# Nanobody substitutions against the toxin of a bacterial toxin-antitoxin system

Target, the toxin component (possibly one domain of it): MEFEFDSNKSAINKTKHGIDFIEAQKLWTDVNRIEISARTEDEARFLVIAKIADKHWSGVITYRNDKIRIISVRRSRNEEVKIYES

Starting nanobody: QVQLVESGGGLVQAGDSLRLACAASGIELRAYAIGWFRQAPGKEREYIARISFSGGDTYYADSVKGRYTISRDNAKNTAYLQMNSLKPEDTANYYCAATKIFSSKGGEEIYAYWGQGTQVTVSS

Predicted complex (target, then binder):
């Protein structure tokens, strides 16, 4: 499993949301993670809902050339937590 | 408009191999996770394999683990199920299905699109 990301966006994400895209890779160690397809105008995007320790995180990603491109990560909204726990 | 069409089924003997294909039209499969199910006469439909959007994660039911391999080719808009070491108890109608959700917890209920099935019959 290989990841890629924009290092500037990773640093901004850490400032805004308390997690950078290196730490966010831990979402893929959650065997209970949920991936949901969302379409955008330029490429397919996916919402990943997973836990790191006791906290739920939601990441936006795309797949490119067999790599996971991380676009953003934030704490999960209540409705996303409900999807994960249901 | 959306169609999933299974192919590759047939009559084979125990120990043989078959490769099923699931060709999609009206959707781009790269935006979908794919599951394979089977239903033998008089039995409930069994969830036997699933594959993530990119193909990086797979799951297999214990009844087929080690004998079946799910794969996908998003450029060809097609998913596959390689079935090796077939047994008479593998006789069933085989269905592919597509969903926008990849999860360890979901069953049939999360799948939006279904193929019509392809029959696999394994004689002893």
């Amino acid at each position: 499993m290989e990841f890629e990301f924009d290092s500037n966006k990773s640093a901004i994400n850490k400032t805004k949301h308390g997690i950078d895209f290196i730490e966010a890779q831990k979402l893929w160690t959650d065997v209970n993670r949920i991936e949901i397809s969302a379409r955008t105008e330029d490429e397919a995007r996916f919402l990943v809902i997973a836990k790191i320790a006791d906290k739920h995180w939601s990441g936006v990603i795309t797949y490119r050339n067999d790599k996971i491109r991380i676009i953003s990560v934030r704490r999960s909204r209540n409705e996303e937590v409900k999807i994960y726990e249901s | 408009q959306v169609q999933l069409v299974e192919s590759g089924g047939g009559l084979v003997q125990a120990g043989d191999s078959l490769r099923l294909a699931c060709a999609a039209s009206g959707i781009e499969l790269r935006a979908y996770a794919i599951g394979w199910f089977r239903q033998a006469p008089g039995k409930e439909r069994e969830y036997i394999a699933r594959i993530s959007f990119s193909g990086g994660d797979t799951y297999y039911a214990d009844s087929v683990k080690g004998r079946y391999t799910i794969s996908r080719d998003n450029a060809k808009n097609t998913a596959y199920l390689q079935m090796n070491s077939l047994k008479p108890e593998d006789t069933a109608n085989y269905y592919c299905a597509a969903t926008k959700i990849f999860s360890s917890k979901g069953g049939e209920e999360i799948y939006a699109y279904w193929g019509q099935g392809t029959q696999v019959t394994v004689s002893s």

The site centres on the target strand from I34 to S37, with nearby F46 and Y63, the loop at V31 to R33, and helix residue Y84. In the starting nanobody, the CDR3 backbone pairs with this strand through K100 and F102, and K105 hydrogen bonds to the target's Y84 backbone. CDR2 contributes F53, S54 and D57, while A31 of CDR1 makes a backbone hydrogen bond to target S37.

Numbering is sequential along each chain, with no antibody scheme. All structures and binding effects here are computed by a model, not measured. Each step modifies the best design so far, the current lead, and is compared with it.

## 1. F53->Q and K105->Y

With F53->Q and K105->Y, the nanobody is a far poorer predicted binder. The model cannot place it with confidence. The F53 ring lies against target E35, S37, F46 and Y63, and glutamine offers less nonpolar surface, but tyrosine also removes the lysine that reaches the target's Y84 backbone. Either could be responsible.

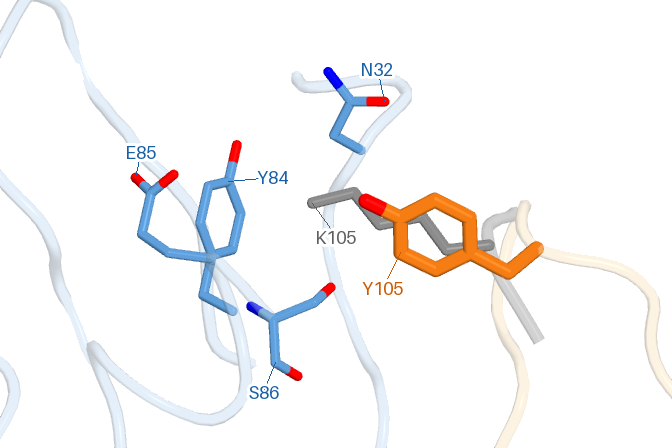
K105->Y, overlaid on the earlier pose near target N32, Y84 and S86, with the old side chain gray, the new one orange and target residues blue. Each close-up shows one of several predicted models, with close polar atoms joined by dashes; only those that persist from model to model count as bonds in the text.

## 2. K100->L

K100->L leaves predicted binding essentially unchanged. Leucine keeps both the backbone pairing and the packing with target S37, so the lysine's charge appears dispensable. The current lead retains K100.

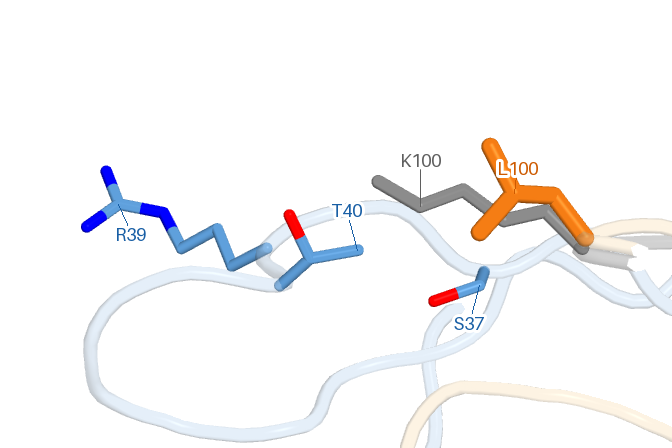
K100->L beside target S37, R39 and T40.

## 3. S54->P, D57->S, F102->Y and S103->N

Together, S54->P, D57->S, F102->Y and S103->N are predicted to impair binding severely. Proline only grazes target Y63, where serine packed, and S57 gives up the salt bridge to target R33 without replacing it. Binder K105 also loses its hydrogen bond. Y102 preserves the strand pairing, and N103, I101 and K105 gain packing on target I34, I36 and V31, apparently too little to compensate.

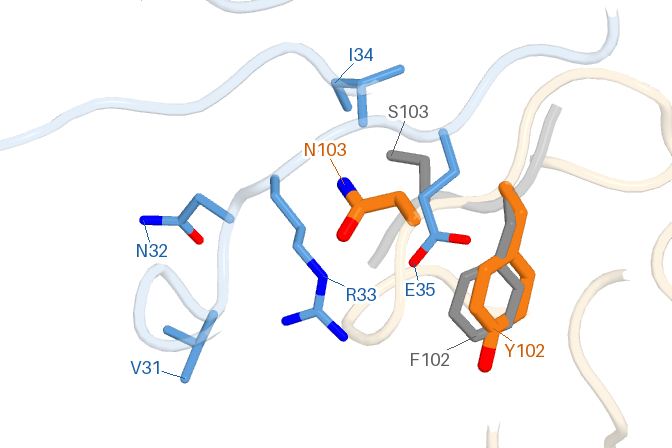
F102->Y and S103->N along target V31 to E35.

## 4. F53->L and F102->I

F53->L with F102->I gives a much poorer predicted binder. No reliable pose emerges. Both positions stay hydrophobic, which suggests that at least one needs the size or flat shape of the ring that lay against target E35.

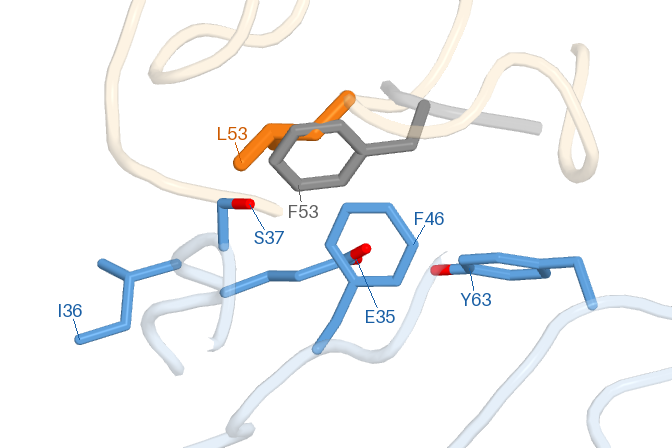
F53->L near target E35, S37, F46 and Y63.

## 5. F53->H and F102->L

The pair F53->H and F102->L is predicted to impair binding heavily. The pose is again uncertain. Histidine keeps a ring facing target F46 and Y63, though a smaller, more polar one, and its effect cannot be separated from that of leucine.

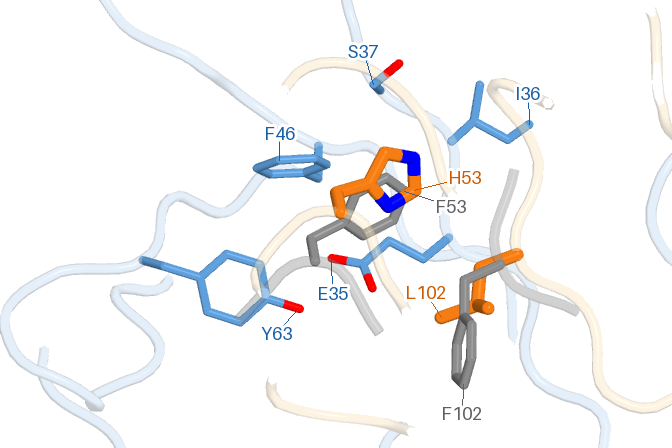
F53->H and F102->L with target E35, S37, F46 and Y63.

## 6. F53->R

F53->R alone makes a far poorer predicted binder. This one substitution is enough to leave the model without a dependable pose. Arginine could in principle pair with target E35, but the patch beside target F46 and Y63 seems to need a nonpolar ring.

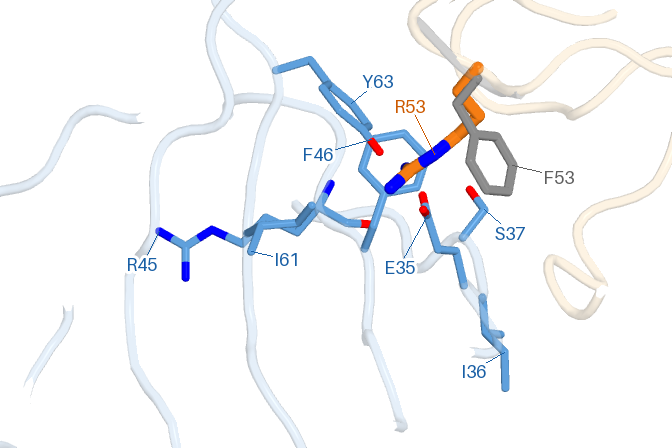
F53->R, superposed on the earlier pose, among target E35, R45, F46 and Y63.

## 7. K100->M and S104->E

Combining K100->M and S104->E is predicted to impair binding greatly. The complex has no trustworthy arrangement. Since position 100 tolerates leucine, suspicion falls on the glutamate, which adds bulk and charge where serine brushed target V31 and N32. Neither is tested alone.

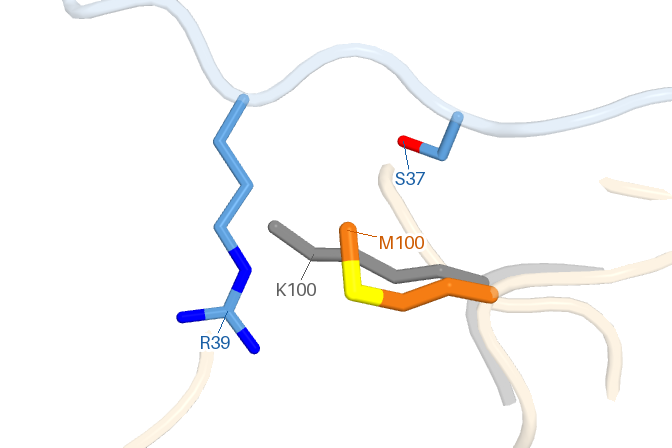
K100->M beside target S37 and R39.

## 8. I101->L

I101->L yields a poorer predicted binder. Leucine packs against target I34 and I36, which isoleucine only skims, so the contacts do not explain the decline. Possibly the beta-branched isoleucine better supports the extended backbone between the two strand-pairing residues.

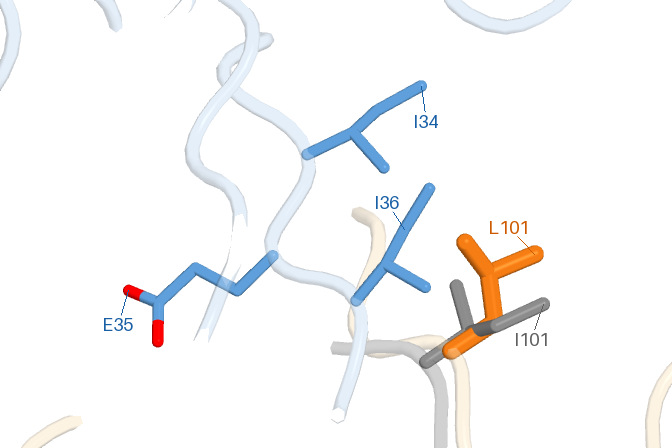
I101->L facing target I34, E35 and I36.

## 9. A31->D, K100->R, S103->Y and S104->N

With A31->D, K100->R, S103->Y and S104->N, the design is a much poorer predicted binder. D31 keeps the backbone bond to target S37, and R100 adds a hydrogen bond to that residue. Y103 packs on target I34, and N104 bonds to the target's V31 backbone. However, R100 brings its positive charge close to target R39, and binder K105 lets go of target Y84. Repulsion may contribute, but no single cause is isolated.

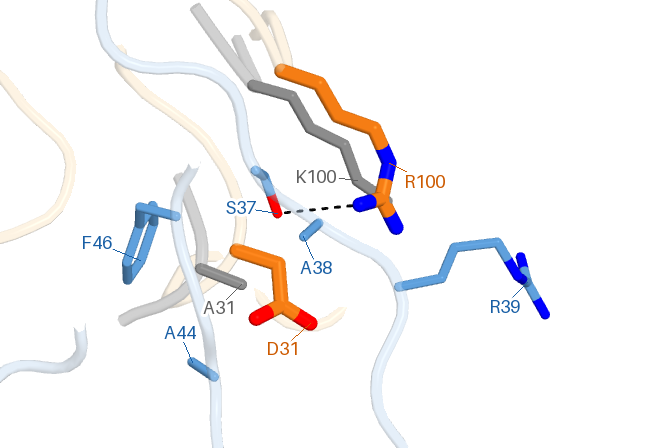
K100->R and A31->D near target S37, R39, A44 and F46.

## 10. F53->K, I101->M, F102->Y and S104->Y

The set F53->K, I101->M, F102->Y and S104->Y is predicted to impair binding sharply. The model finds no convincing placement. Lysine puts a flexible cation where the ring met target F46, as arginine did in step 6, and that could suffice whatever the CDR3 substitutions do.

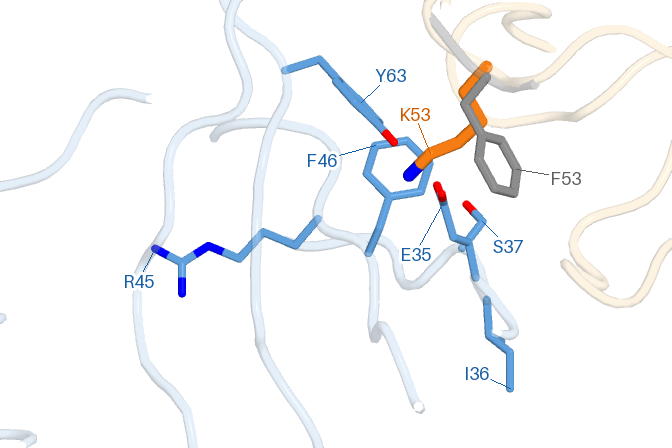
F53->K, laid over the earlier pose, near target E35, R45, F46 and Y63.

## 11. F102->N and K105->T

F102->N plus K105->T produces a far poorer predicted binder. Its position on the target is unresolved. Both side chains shrink: asparagine probably covers less of target E35, and threonine is likely too short to reach the target's Y84 backbone.

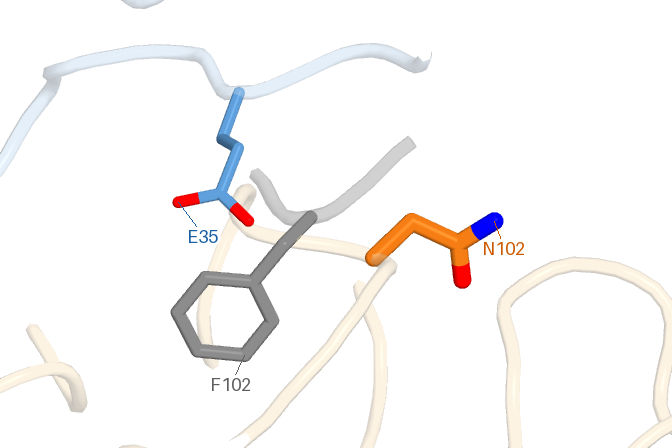
F102->N beside target E35.

## 12. D57->T

D57->T is predicted to improve binding. Aspartate forms a salt bridge with target R33 but also sits near the negative target E35. Neutral threonine hydrogen bonds to R33, plausibly keeping a useful contact without the repulsion. Binder S103 now packs on target I34 and S104 bonds to the target's V31 backbone, although K105 loses its bond to target Y84. This variant becomes the current lead.

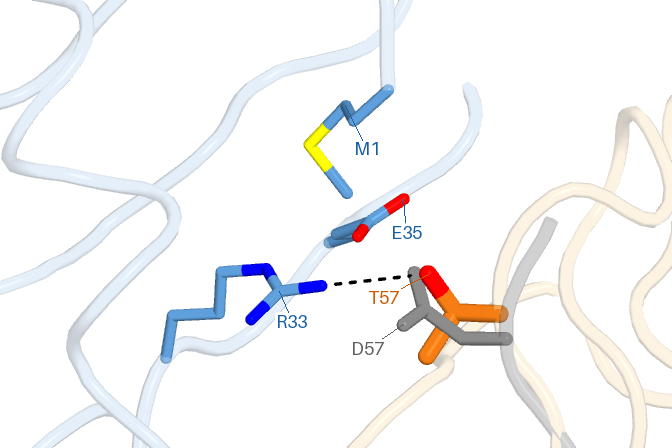
D57->T with target M1, R33 and E35.

## 13. S52->H, F53->H, S54->M and I101->K

Introducing S52->H, F53->H, S54->M and I101->K gives a much poorer predicted binder. No pose is well supported. Two small serines grow beside target E35 and Y63, the phenylalanine between them goes, and a charge arrives near target I34 and I36. Any of these could disturb the fit.

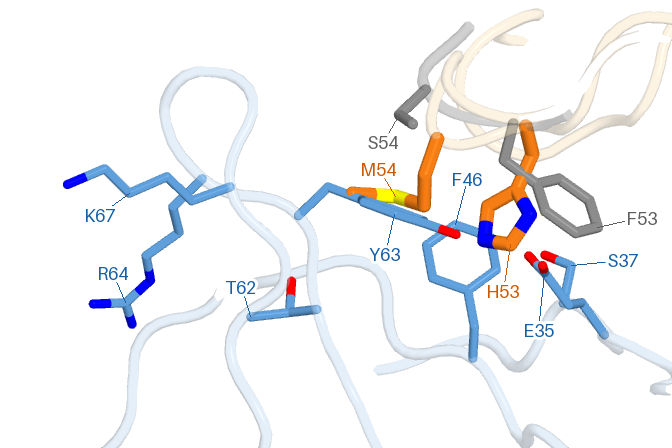
F53->H and S54->M, overlaid on the earlier pose, near target E35, F46 and Y63.

## 14. S52->N and K105->R

With S52->N and K105->R, the nanobody is a better predicted binder. S52 scarcely reaches target E35, whereas the longer asparagine hydrogen bonds to target E35 and Y63. Arginine, with more donor groups than lysine, turns a glancing contact with target N32 into a hydrogen bond and restores the link to the target's Y84 backbone. Binder Y59 also gains a bond to the target's V31 backbone. The separate contributions are unknown, and both substitutions enter the current lead.

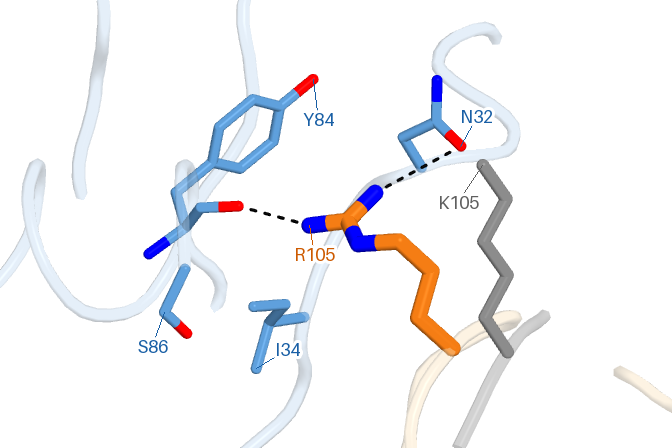
K105->R among target N32, I34, Y84 and S86.

## 15. Y59->W

Y59->W is predicted to impair binding. Tryptophan makes no lasting contact with the target. The likely cost is the hydrogen bond to the target's V31 backbone, which suits tyrosine's hydroxyl, so the current lead keeps Y59 here.

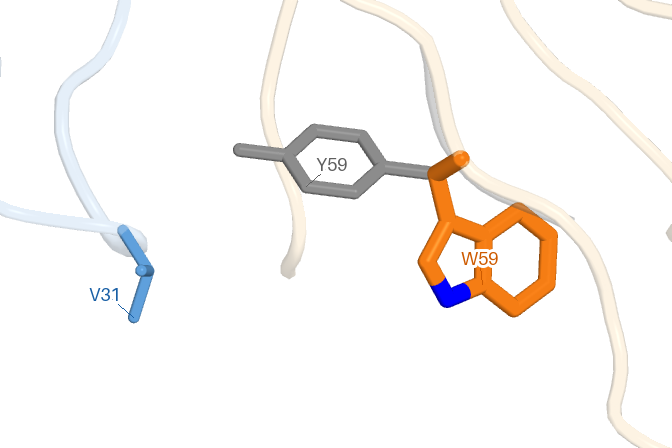
Y59->W near target V31.

## 16. R30->H, Y59->V, F102->W and R105->V

R30->H, Y59->V, F102->W and R105->V together make a far poorer predicted binder. The model settles on no clear pose. Valine side chains cannot supply the hydrogen bonds to target V31, N32 and Y84, and tryptophan may be too large beside target E35. Binder R30 has only a marginal contact with target F46 to lose.

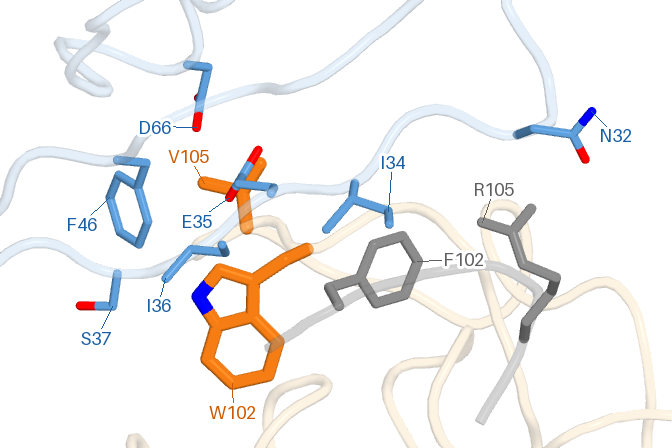
F102->W and R105->V with target N32, I34, E35 and I36.

## 17. N52->R and F102->N

N52->R with F102->N is predicted to impair binding drastically. The docking becomes unreliable. Arginine complements the charge of target E35 but may be too long to reproduce asparagine's bonds to target E35 and Y63. As in step 11, the F102 ring is also gone.

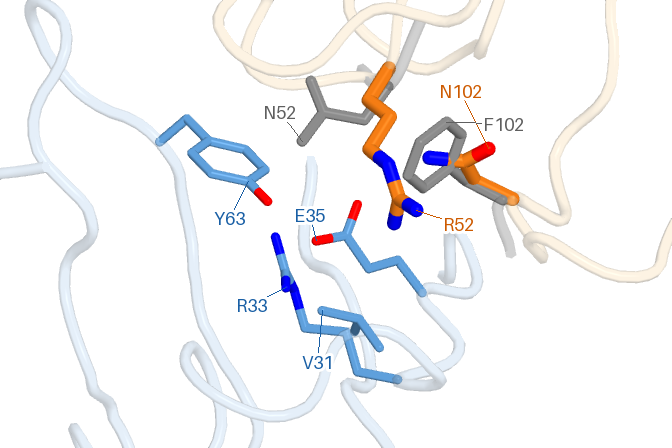
N52->R and F102->N near target R33, E35 and Y63.

## 18. F53->Q and I101->M

The variant carrying F53->Q and I101->M is a much poorer predicted binder. It too lacks a credible pose, like every variant that replaces F53. Lost packing on target E35, S37 and F46 is the simplest explanation, though methionine may add to it.

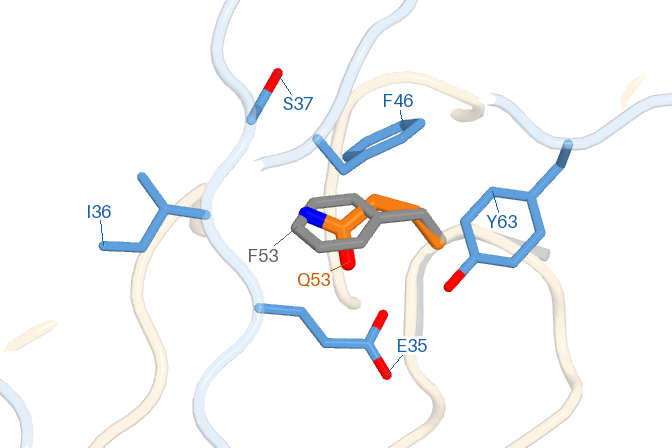
F53->Q, superposed on the earlier pose, among target E35, S37, F46 and Y63.

## 19. A31->L, Y59->W, S104->P and A112->E

Jointly, A31->L, Y59->W, S104->P and A112->E are predicted to improve binding. Leucine keeps the backbone bond to target S37 and adds nonpolar packing on target A44. Proline trades serine's bond to the target's V31 backbone for packing on target N32, and may stiffen CDR3. Binder I101 gains packing on target I36 and R105 bonds to the target's S86 backbone, while N52 loses its bond to target Y63.

Neither W59 nor E112 contacts the target steadily. Because Y59->W alone is unfavorable in step 15, the other substitutions may be outweighing it. All four are carried forward.

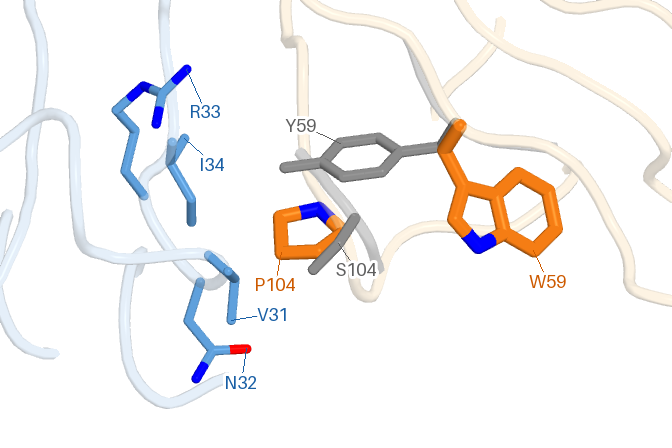
S104->P and Y59->W beside target V31 to I34.

## The final design and what the target wants

The design from step 19 is the best overall: QVQLVESGGGLVQAGDSLRLACAASGIELRLYAIGWFRQAPGKEREYIARINFSGGTTWYADSVKGRYTISRDNAKNTAYLQMNSLKPEDTANYYCAATKIFSPRGGEEIYEYWGQGTQVTVSS

It carries A31->L, S52->N, D57->T, Y59->W, S104->P, K105->R and A112->E. It is a far better predicted binder than the starting nanobody, with a confidently modelled interface.

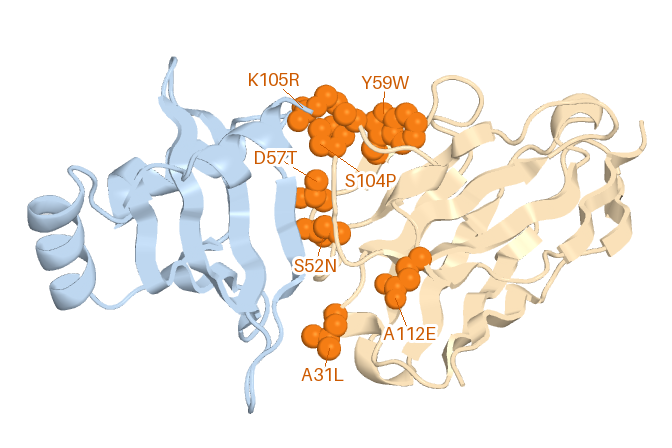
The final complex, with the target pale blue, the nanobody pale orange and side chains that differ from the start as orange spheres.

The predictions favor a binder whose backbone pairs with target E35 and S37 through positions 102 and 100, with phenylalanine at 53 covering target E35, S37 and F46. Phenylalanine also looks safest at 102, although it is never replaced on its own. Position 100 accepts lysine or leucine, and 101 prefers isoleucine to leucine.

Around this core, the predictions favor neutral polar side chains in CDR2: threonine at 57 for target R33, asparagine at 52 for target E35, and the original serine at 54 against target Y63. Arginine at 105 reaches the target backbone at Y84 and S86, while leucine at 31 and proline at 104 add packing on target A44 and N32. Of these gains, only that of T57 is isolated.

The predictions argue against replacing F53, placing a negative charge at 57 beside target E35, introducing tryptophan at 59 on its own and, more tentatively, bringing arginine at 100 up to target R39.